The target was the tRNA threonylcarbamoyladenosine biosynthesis protein TsaE from Akkermansiaceae.

Target sequence: MSEWYKIFKNGPVLTHSPEEMRELGRRIGKILMPGEVLGVVGELGAGKTHLTQGVMEGLGSSDAAASPTFSLVHEHTDGRLRACHFDFYRLRDESELFGIGWDEYLDGDAVLIVEWANLFPDALPEETSWLLLEHAGECLRRVSLAPAHGADQ

Starting minibinder sequence: MMTYKKIFEMALKVAENYLENEGKGKSPDDPILQFVKDSKKALELLKKGDAEKLIKSAEKLLEKYKDVKFSKTGVILYFSLLHGIKLYRKSQ

Predicted starting complex, target first:
């Protein structure tokens, strides 16, 4: 469905710096479709925040346009798509998602970018695309895609 | 606060649900099915209170499956094992 899956057509992508991780995010953000949910998982320092920042930049969003936020969600409304950034690591439990209206975010057409998505996987729709970020050396990072469609078993 | 026990308990539930549902339709040679079965076996060590053996088994699994093309379940389990090992070692 989404054209950005083609970025990973030859397997995982290696990045050599935070800026390369942000550039990968920009490539994804430029072609994201409404309603897509991205699960971004990786250890601390694997580049999740840099990737997410890149995605927002690719959407054309400005940090200054972010609405007032709970510490749990940041909304960006000034790009080509409305985008909401969640960090599940900040949640004490899954019920806090209910408290911030998670179902309403899922019912809309905003792009949802969810860091640490593996912590509450039942909260994510089956259509979620998963990006796994791993250390691959001192400055190297590896980004793997598990696409919702064609998530071959 | 997320503890290693909580993340491993969640991972075990994910593995069990997969095997009871999606996994039933897979070939026995499917690498994701194999990874899920291996992960479940290791994660059951948590119920026995044998965290050190669980950690050793999880480290071997991560190395064995590091190059497998992941599905949704594969990504969730793989990273949950990675994260659980890190939380365990931090707690020691």
């Amino acid at each position: 469905m989404s054209e950005w899956y083609k970025i990973f057509k030859n397997g995982p992508v290696l990045t050599h710096s935070p800026e390369e991780m942000r550039e990968l995010g920009r490539r994804i953000g430029k072609i994201l479709m409404p309603g897509e949910v991205l699960g971004v998982v990786g250890e601390l320092g694997a580049g999740k925040t840099h990737l997410t920042q890149g995605v927002m930049e690719g959407l054309g969003s400005s940090d200054a346009a972010a609405s007032p936020t709970f510490s749990l969600v940041h909304e960006h409304t000034d790009g080509r798509l409305r985008a909401c950034h969640f960090d599940f690591y900040r949640l004490r439990d899954e019920s806090e998602l209910f408290g911030i209206g998670w179902d309403e975010y899922l019912d809309g057409d905003a792009v949802l970018i969810v860091e640490w998505a593996n912590l509450f996987p039942d909260a994510l729709p089956e259509e979620t695309s998963w990006l796994l970020l791993e250390h691959a050396g001192e400055c190297l990072r590896r980004v793997s895609l598990a696409p919702a469609h064609g998530a071959d078993q | 606060m997320m503890t290693y026990k909580k993340i491993f308990e969640m991972a075990l539930k994910v593995a069990e649900n997969y095997l009871e549902n999606e996994g039933k339709g897979k070939s026995p040679d499917d690498p994701i099915l194999q990874f899920v079965k291996d992960s479940k076996k290791a994660l059951e060590l948590l119920k026995k209170g044998d965290a050190e053996k669980l950690i050793k088994s999880a480290e071997k699994l991560l190395e064995k499956y590091k190059d497998v093309k992941f599905s949704k379940t594969g990504v969730i389990l793989y990273f949950s094992l990675l994260h659980g090992i890190k939380l365990y070692r931090k707690s020691q």

All structures and binding effects described here were computed rather than measured, and would need confirmation by experiment.

The first step changed the binder from I to E at position 32 and V to I at position 75. I32, in helix 2, had no steady target contact, while V75, in helix 5, rested against target W130. Once both substitutions were in the sequence, predicted affinity was far lower, and the starting design remained the parent sequence. No bound arrangement was modelled with confidence, so a disturbed binder fold and crowding at the interface were both possible causes.

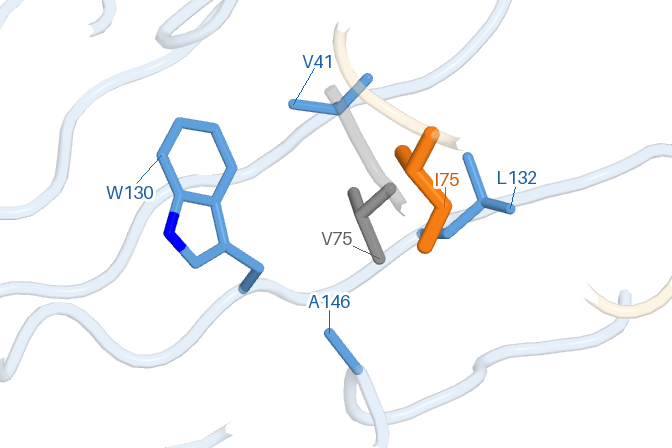
V to I at binder position 75, with the old side chain in gray, the new one in orange, and target V41, W130, L132 and A146 in blue. In every panel, a dashed line is a polar contact in that particular model; the description keeps to bonds found in a majority of the models.

The second step combined M to P at position 10 with V to N at position 75, replacing residues that touched target P121 and W130, respectively. The pair compromised predicted affinity and was discarded. The variant could not be placed reliably; proline may have disrupted helix 1, and polar asparagine may have suited the tryptophan surface poorly.

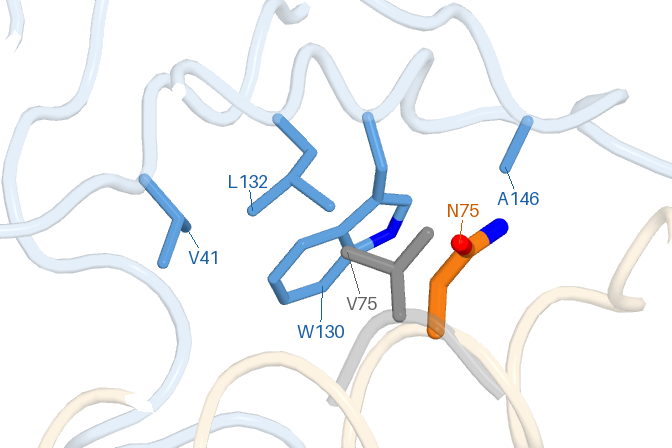
V to N at binder position 75, with target V41, W130, L132 and A146.

Next came V to I at position 75, Y to F at position 78 and S to M at position 80. Binder V75 contacted target W130, Y78 grazed target E134, and S80 hydrogen-bonded to target N118. Under these substitutions, modelled binding was far worse, and the parent sequence was retained. No dependable complex emerged, possibly in part because methionine could not replace the serine's hydrogen bond.

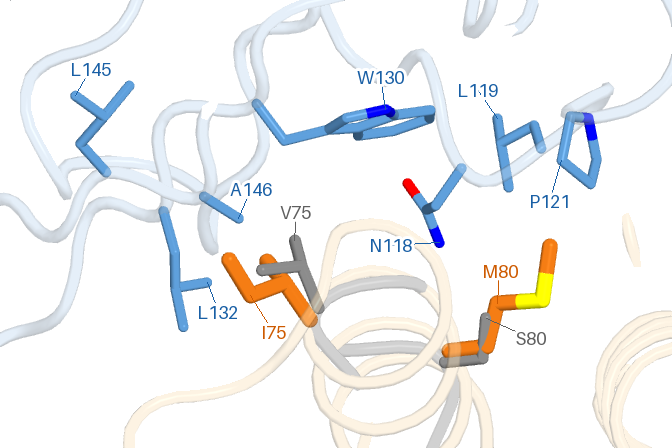
V to I at binder position 75 and S to M at 80, overlaid on the parent's pose, with target N118, L119, P121, W130, L132, L145 and A146.

The fourth step introduced I to D at position 76, S to Q at position 80 and K to R at position 86. The isoleucine lay against target P121 and W130, the serine bonded to target N118, and the lysine brushed target L44. Predicted binding was far worse than that of the parent sequence, which was kept. The binding mode was uncertain, but a carboxylate between two nonpolar rings would probably have been costly to bury.

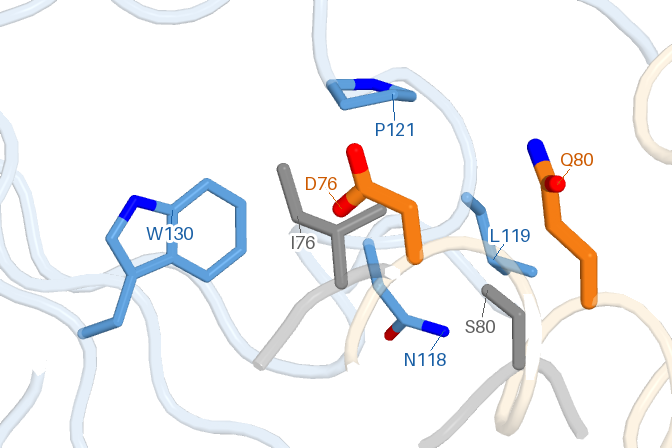
I to D at binder position 76 and S to Q at 80, with target N118, L119, P121 and W130.

The fifth step paired K to S at position 6 with F to R at position 79. Binder K6 had no lasting target contact, whereas F79 spanned target V41, G42, E43, W116, N118 and L132. According to the prediction, the pair made the binder far worse at holding the target, and it was dropped. No convincing pose was found; arginine may have been too long and too highly charged for this partly nonpolar site.

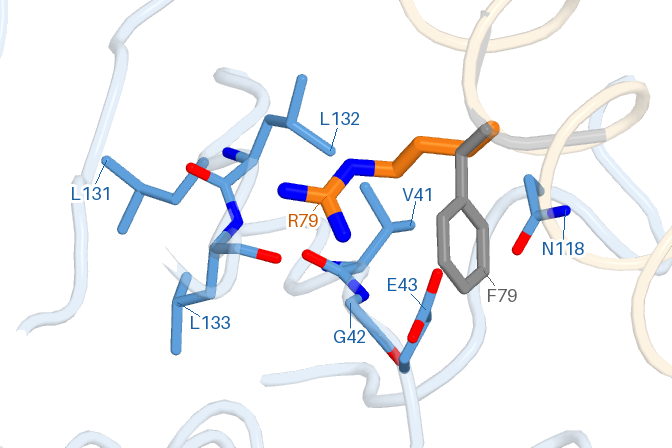
F to R at binder position 79, overlaid on the parent's pose, with target V41, G42, E43, N118, L131, L132 and L133.

The sixth step made K to V at position 72, which leaned on target W130, and F to Y at position 79, in the site around target V41. When these were introduced, the predicted complex was weaker, and neither was kept. Its geometry was unresolved, although the site may have lacked room for the added hydroxyl.

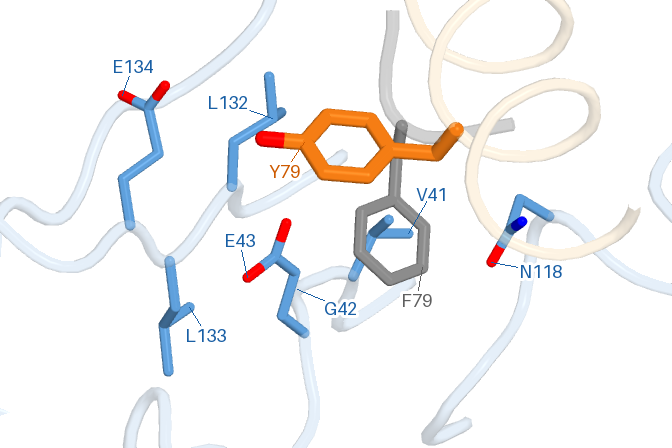
F to Y at binder position 79, with target V41, G42, E43, N118, L132, L133 and E134.

The seventh step brought K to G at position 13, D to E at position 30 and F to M at position 79. Of the old residues, only the phenylalanine touched the target consistently. With all three in place, expected affinity was far lower, and the parent sequence stood. There were no trustworthy contacts to explain this, though glycine may have loosened helix 1 and flexible methionine may have fitted poorly.

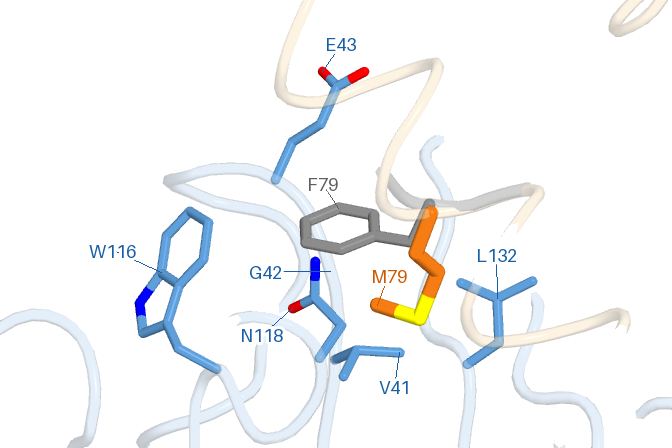
F to M at binder position 79, overlaid on the parent's pose, with target V41, G42, E43, W116, N118 and L132.

The eighth step combined F to Y at position 70, which rested on target L132, with L to M at position 82, which scarcely reached target E43. The pair boosted predicted affinity, and the variant became the parent sequence. Binder Y70 formed a backbone-to-backbone hydrogen bond with target A148, M82 settled against target E43, and V75 shifted from target W130 to A146. Methionine's longer reach may have helped, as may the backbone bond, which did not use the tyrosine hydroxyl.

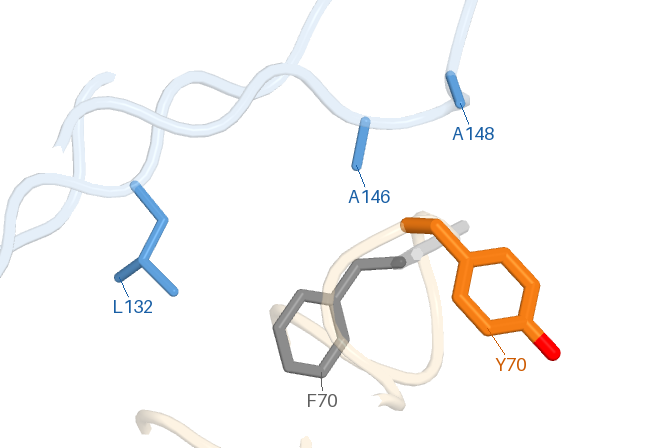
F to Y at binder position 70, with target L132, A146 and A148.

The ninth step made Y to F at position 70, F to S at position 79 and H to Q at position 83. The tyrosine held the backbone bond to target A148, the phenylalanine covered the site around target V41, and the histidine lay on target W116. Under these substitutions, computed binding was far better, and all were carried forward. Binder F70 kept the backbone bond and reached target P12, while S79 touched only target V41. Binder Q83 stayed on target W116 and hydrogen-bonded to target N118 and the G42 backbone. Elsewhere, binder V75 regained target W130 and Y78 met target L132. Removing the bulky ring plausibly let helix 5 seat better while glutamine supplied polar contacts, but the contributions were not separated.

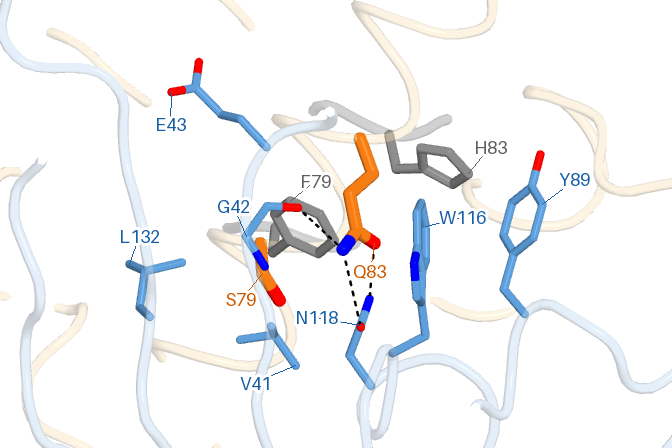
F to S at binder position 79 and H to Q at 83, with target V41, G42, E43, Y89, W116, N118 and L132.

The tenth step introduced K to R at position 72, then salt-bridged to target E126, and M to K at position 82, which lay against target E43 and E134. Predicted binding was about on par with that of the parent sequence, which was retained. Binder R72 contacted target W130 and hydrogen-bonded to the target backbone at P121, L124, P125 and E126, while K82 formed salt bridges with target E43 and E134. These polar contacts may only have repaid the cost of displacing water and losing the earlier salt bridge.

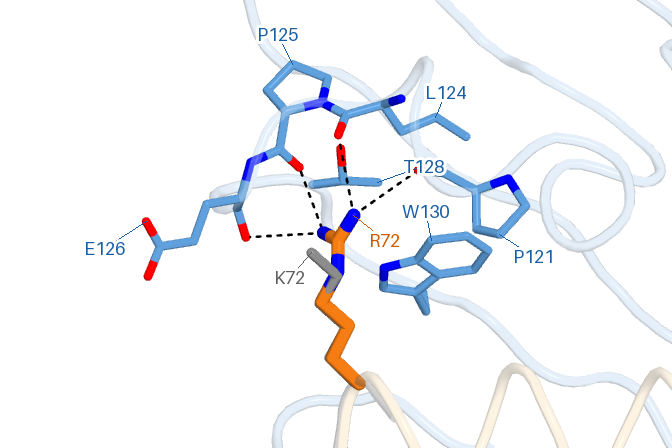
K to R at binder position 72, with target P121, L124, P125, E126, T128 and W130.

The eleventh step made S to D at position 80, the partner of target N118, and M to E at position 82, beside target E43 and E134. When both were introduced, the modelled complex was far weaker, and they were rejected. The binder had no well-defined placement; repulsion from the two target glutamates was a plausible cause, as was loss of the serine hydroxyl.

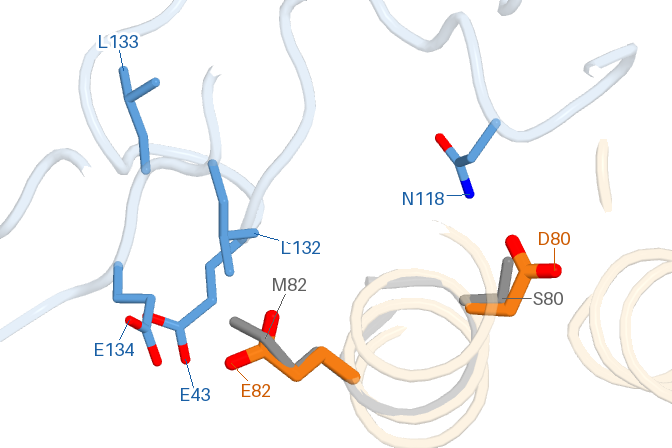
S to D at binder position 80 and M to E at 82, overlaid on the parent's pose, with target E43, N118, L132, L133 and E134.

The twelfth step paired I to F at position 76, which sat on target P121 and W130, with Y to I at position 78, which sat on target L132. Once these were present, predicted affinity was far lower, and the parent sequence was unchanged. No reliable complex was obtained. Phenylalanine may have been too bulky for its site, and isoleucine too short to replace the tyrosine.

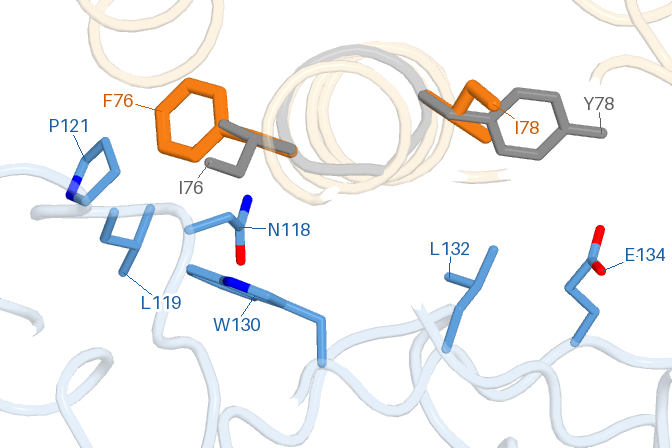
I to F at binder position 76 and Y to I at 78, overlaid on the parent's pose, with target N118, L119, P121, W130, L132 and E134.

The thirteenth step introduced M to F at position 2, a loop residue touching target Y89 and L119, and L to F at position 87, which skimmed target L44 and Y89. The substitutions compromised computed affinity and were set aside. Binder F2 added target L91 and F120 to its contacts, and F87 met target Y89 and W116. However, binder I7 lost target L119 and Y78 lost target L132, suggesting that the new rings were accommodated at the expense of packing elsewhere.

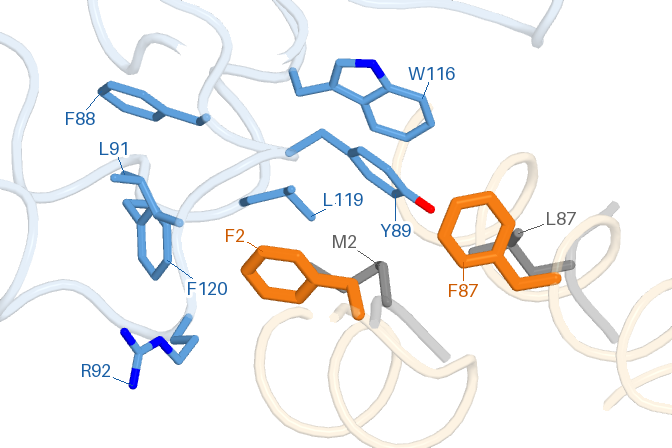
M to F at binder position 2 and L to F at 87, with target F88, Y89, L91, R92, W116, L119 and F120.

The fourteenth step made S to N at position 80, which bonded to target N118, and M to V at position 82, which touched target E43 and E134. Under this pair, predicted binding was far worse, and neither was adopted. Binder N80 hydrogen-bonded to both the side chain and backbone of target N118, but V82 reached only target E43, and S79 moved from target V41 to N118. The larger residue at 80 may have displaced the helix, and valine, a poor helix former, may have destabilized it.

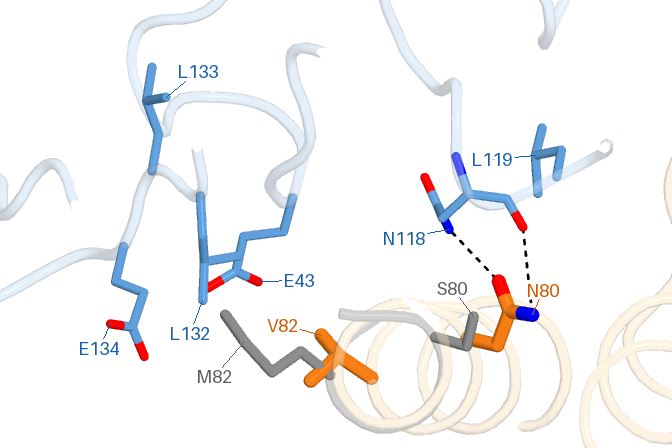
S to N at binder position 80 and M to V at 82, with target E43, N118, L119, L132, L133 and E134.

The fifteenth step combined M to W at position 2 with S to V at position 79. The methionine contacted target Y89 and L119, and the serine only target V41. Modelled binding was better than that of the parent sequence, which this variant replaced. Binder W2 kept the methionine's contacts, added target F120 and hydrogen-bonded to the backbone of target L91. Binder V79 fitted against target V41, G42, N118 and L132, and M10 gained target P121. The indole offered both a broad surface and a hydrogen-bond donor, while valine probably filled its site without phenylalanine's bulk; either could have contributed.

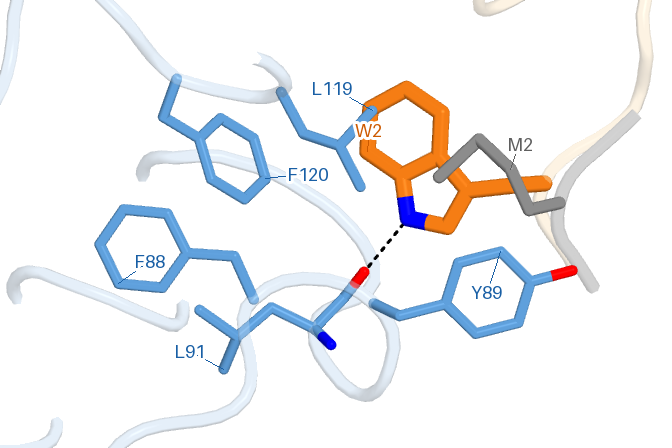
M to W at binder position 2, with target F88, Y89, L91, L119 and F120.

The sixteenth step made W to M at position 2, E to D at position 16 and Y to F at position 78. The tryptophan engaged target Y89, L91, L119 and F120, the glutamate had no stable target contact, and the tyrosine lay on target L132. According to the prediction, the binder became worse at holding the target, so the parent sequence was kept. Binder M2 reached only target Y89 and L119, D16 stayed clear of the target, and F78 merely grazed target L132 and E134. Reduced contact at either 2 or 78 could have accounted for the decline.

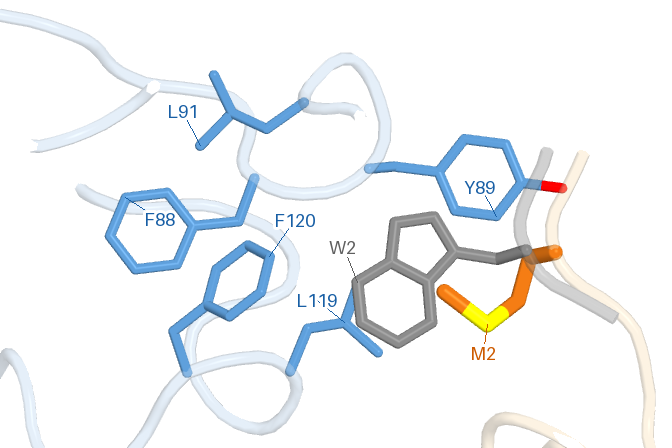
W to M at binder position 2, with target F88, Y89, L91, L119 and F120.

The seventeenth step paired Y to A at position 78, against target L132, with M to R at position 82, against target E43. When these were introduced, the predicted complex was far weaker, and both were discarded. No pose could be assigned with confidence. Since lysine had been tolerated at 82, loss of the tyrosine ring seemed the likelier cause, although arginine could not be excluded.

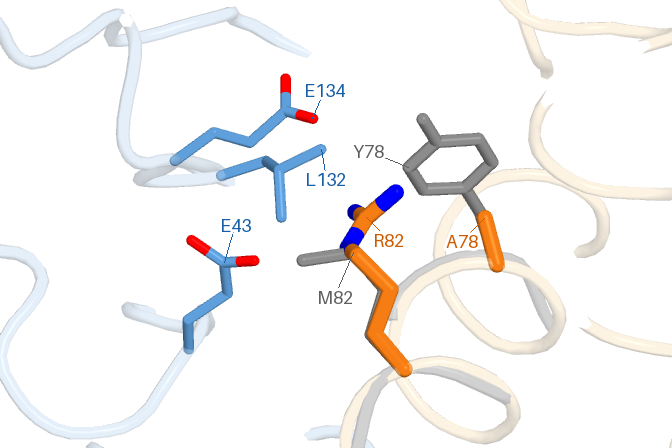
Y to A at binder position 78 and M to R at 82, overlaid on the parent's pose, with target E43, L132 and E134.

The eighteenth step introduced F to L at position 70, I to L at position 76 and K to R at position 90. Binder F70 touched target P12 and bonded to target A148, I76 lay on target P121 and W130, and K90 brushed target L44. With these in the sequence, expected affinity was far lower, and the parent sequence was retained. Binder L70 lost the backbone bond and made only glancing contacts, and V75 lost target L132. Binder L76 kept its partners and added target N118, while R90 remained peripheral. Weaker anchoring at 70 was a plausible explanation, though it was not isolated.

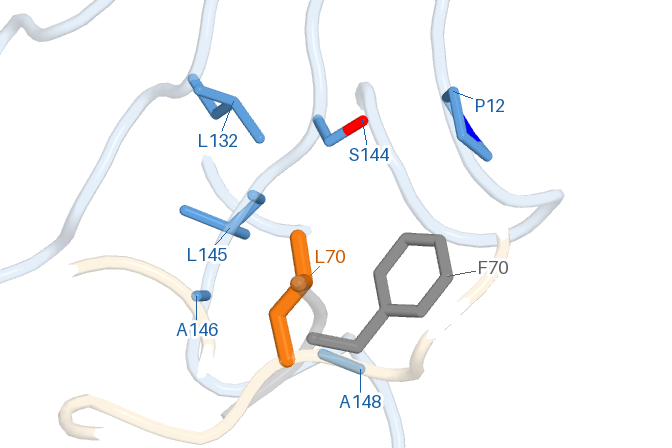
F to L at binder position 70, with target P12, L132, S144, L145, A146 and A148.

The best design overall came from the fifteenth step and was predicted to bind far better than the start, with a confidently modelled interface. Its net substitutions were M to W at position 2, F to V at position 79, L to M at position 82 and H to Q at position 83.

Final sequence: MWTYKKIFEMALKVAENYLENEGKGKSPDDPILQFVKDSKKALELLKKGDAEKLIKSAEKLLEKYKDVKFSKTGVILYVSLMQGIKLYRKSQ

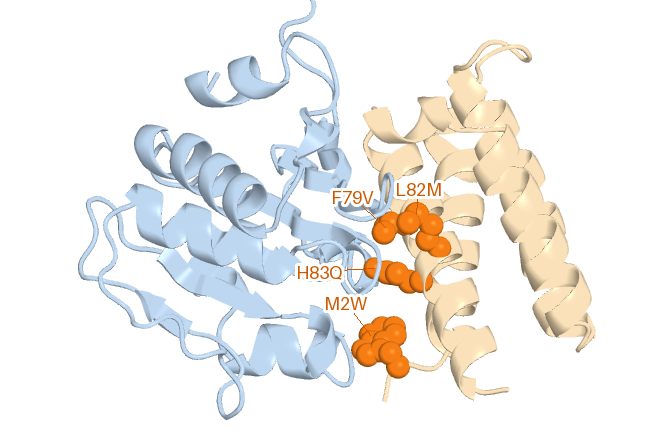
The whole final complex, with the target in pale blue, the binder in pale orange and the side chains that differ from the start as orange spheres.

Because every step changed several residues, the preferences at single positions remained inferences. The predictions favored an interface carried by binder helix 5, with compact nonpolar side chains in three places: V75 on target W130, L132 and A146, I76 on target P121 and W130, and V79 in the site around target V41. They also favored binder Y78 against target L132, a small S80 and an amide-bearing Q83 hydrogen-bonded to target N118, and a long, flexible methionine or lysine at 82 beside target E43. Two aromatic binder residues flanked this core, W2 on target Y89, L119 and F120, and F70 on target P12 with its backbone bonded to target A148. The predictions disfavored variants that replaced binder V75, I76, Y78 or S80, even conservatively, and those with a long or bulky residue at 79, leucine at 70, or acidic side chains near target E43 and E134.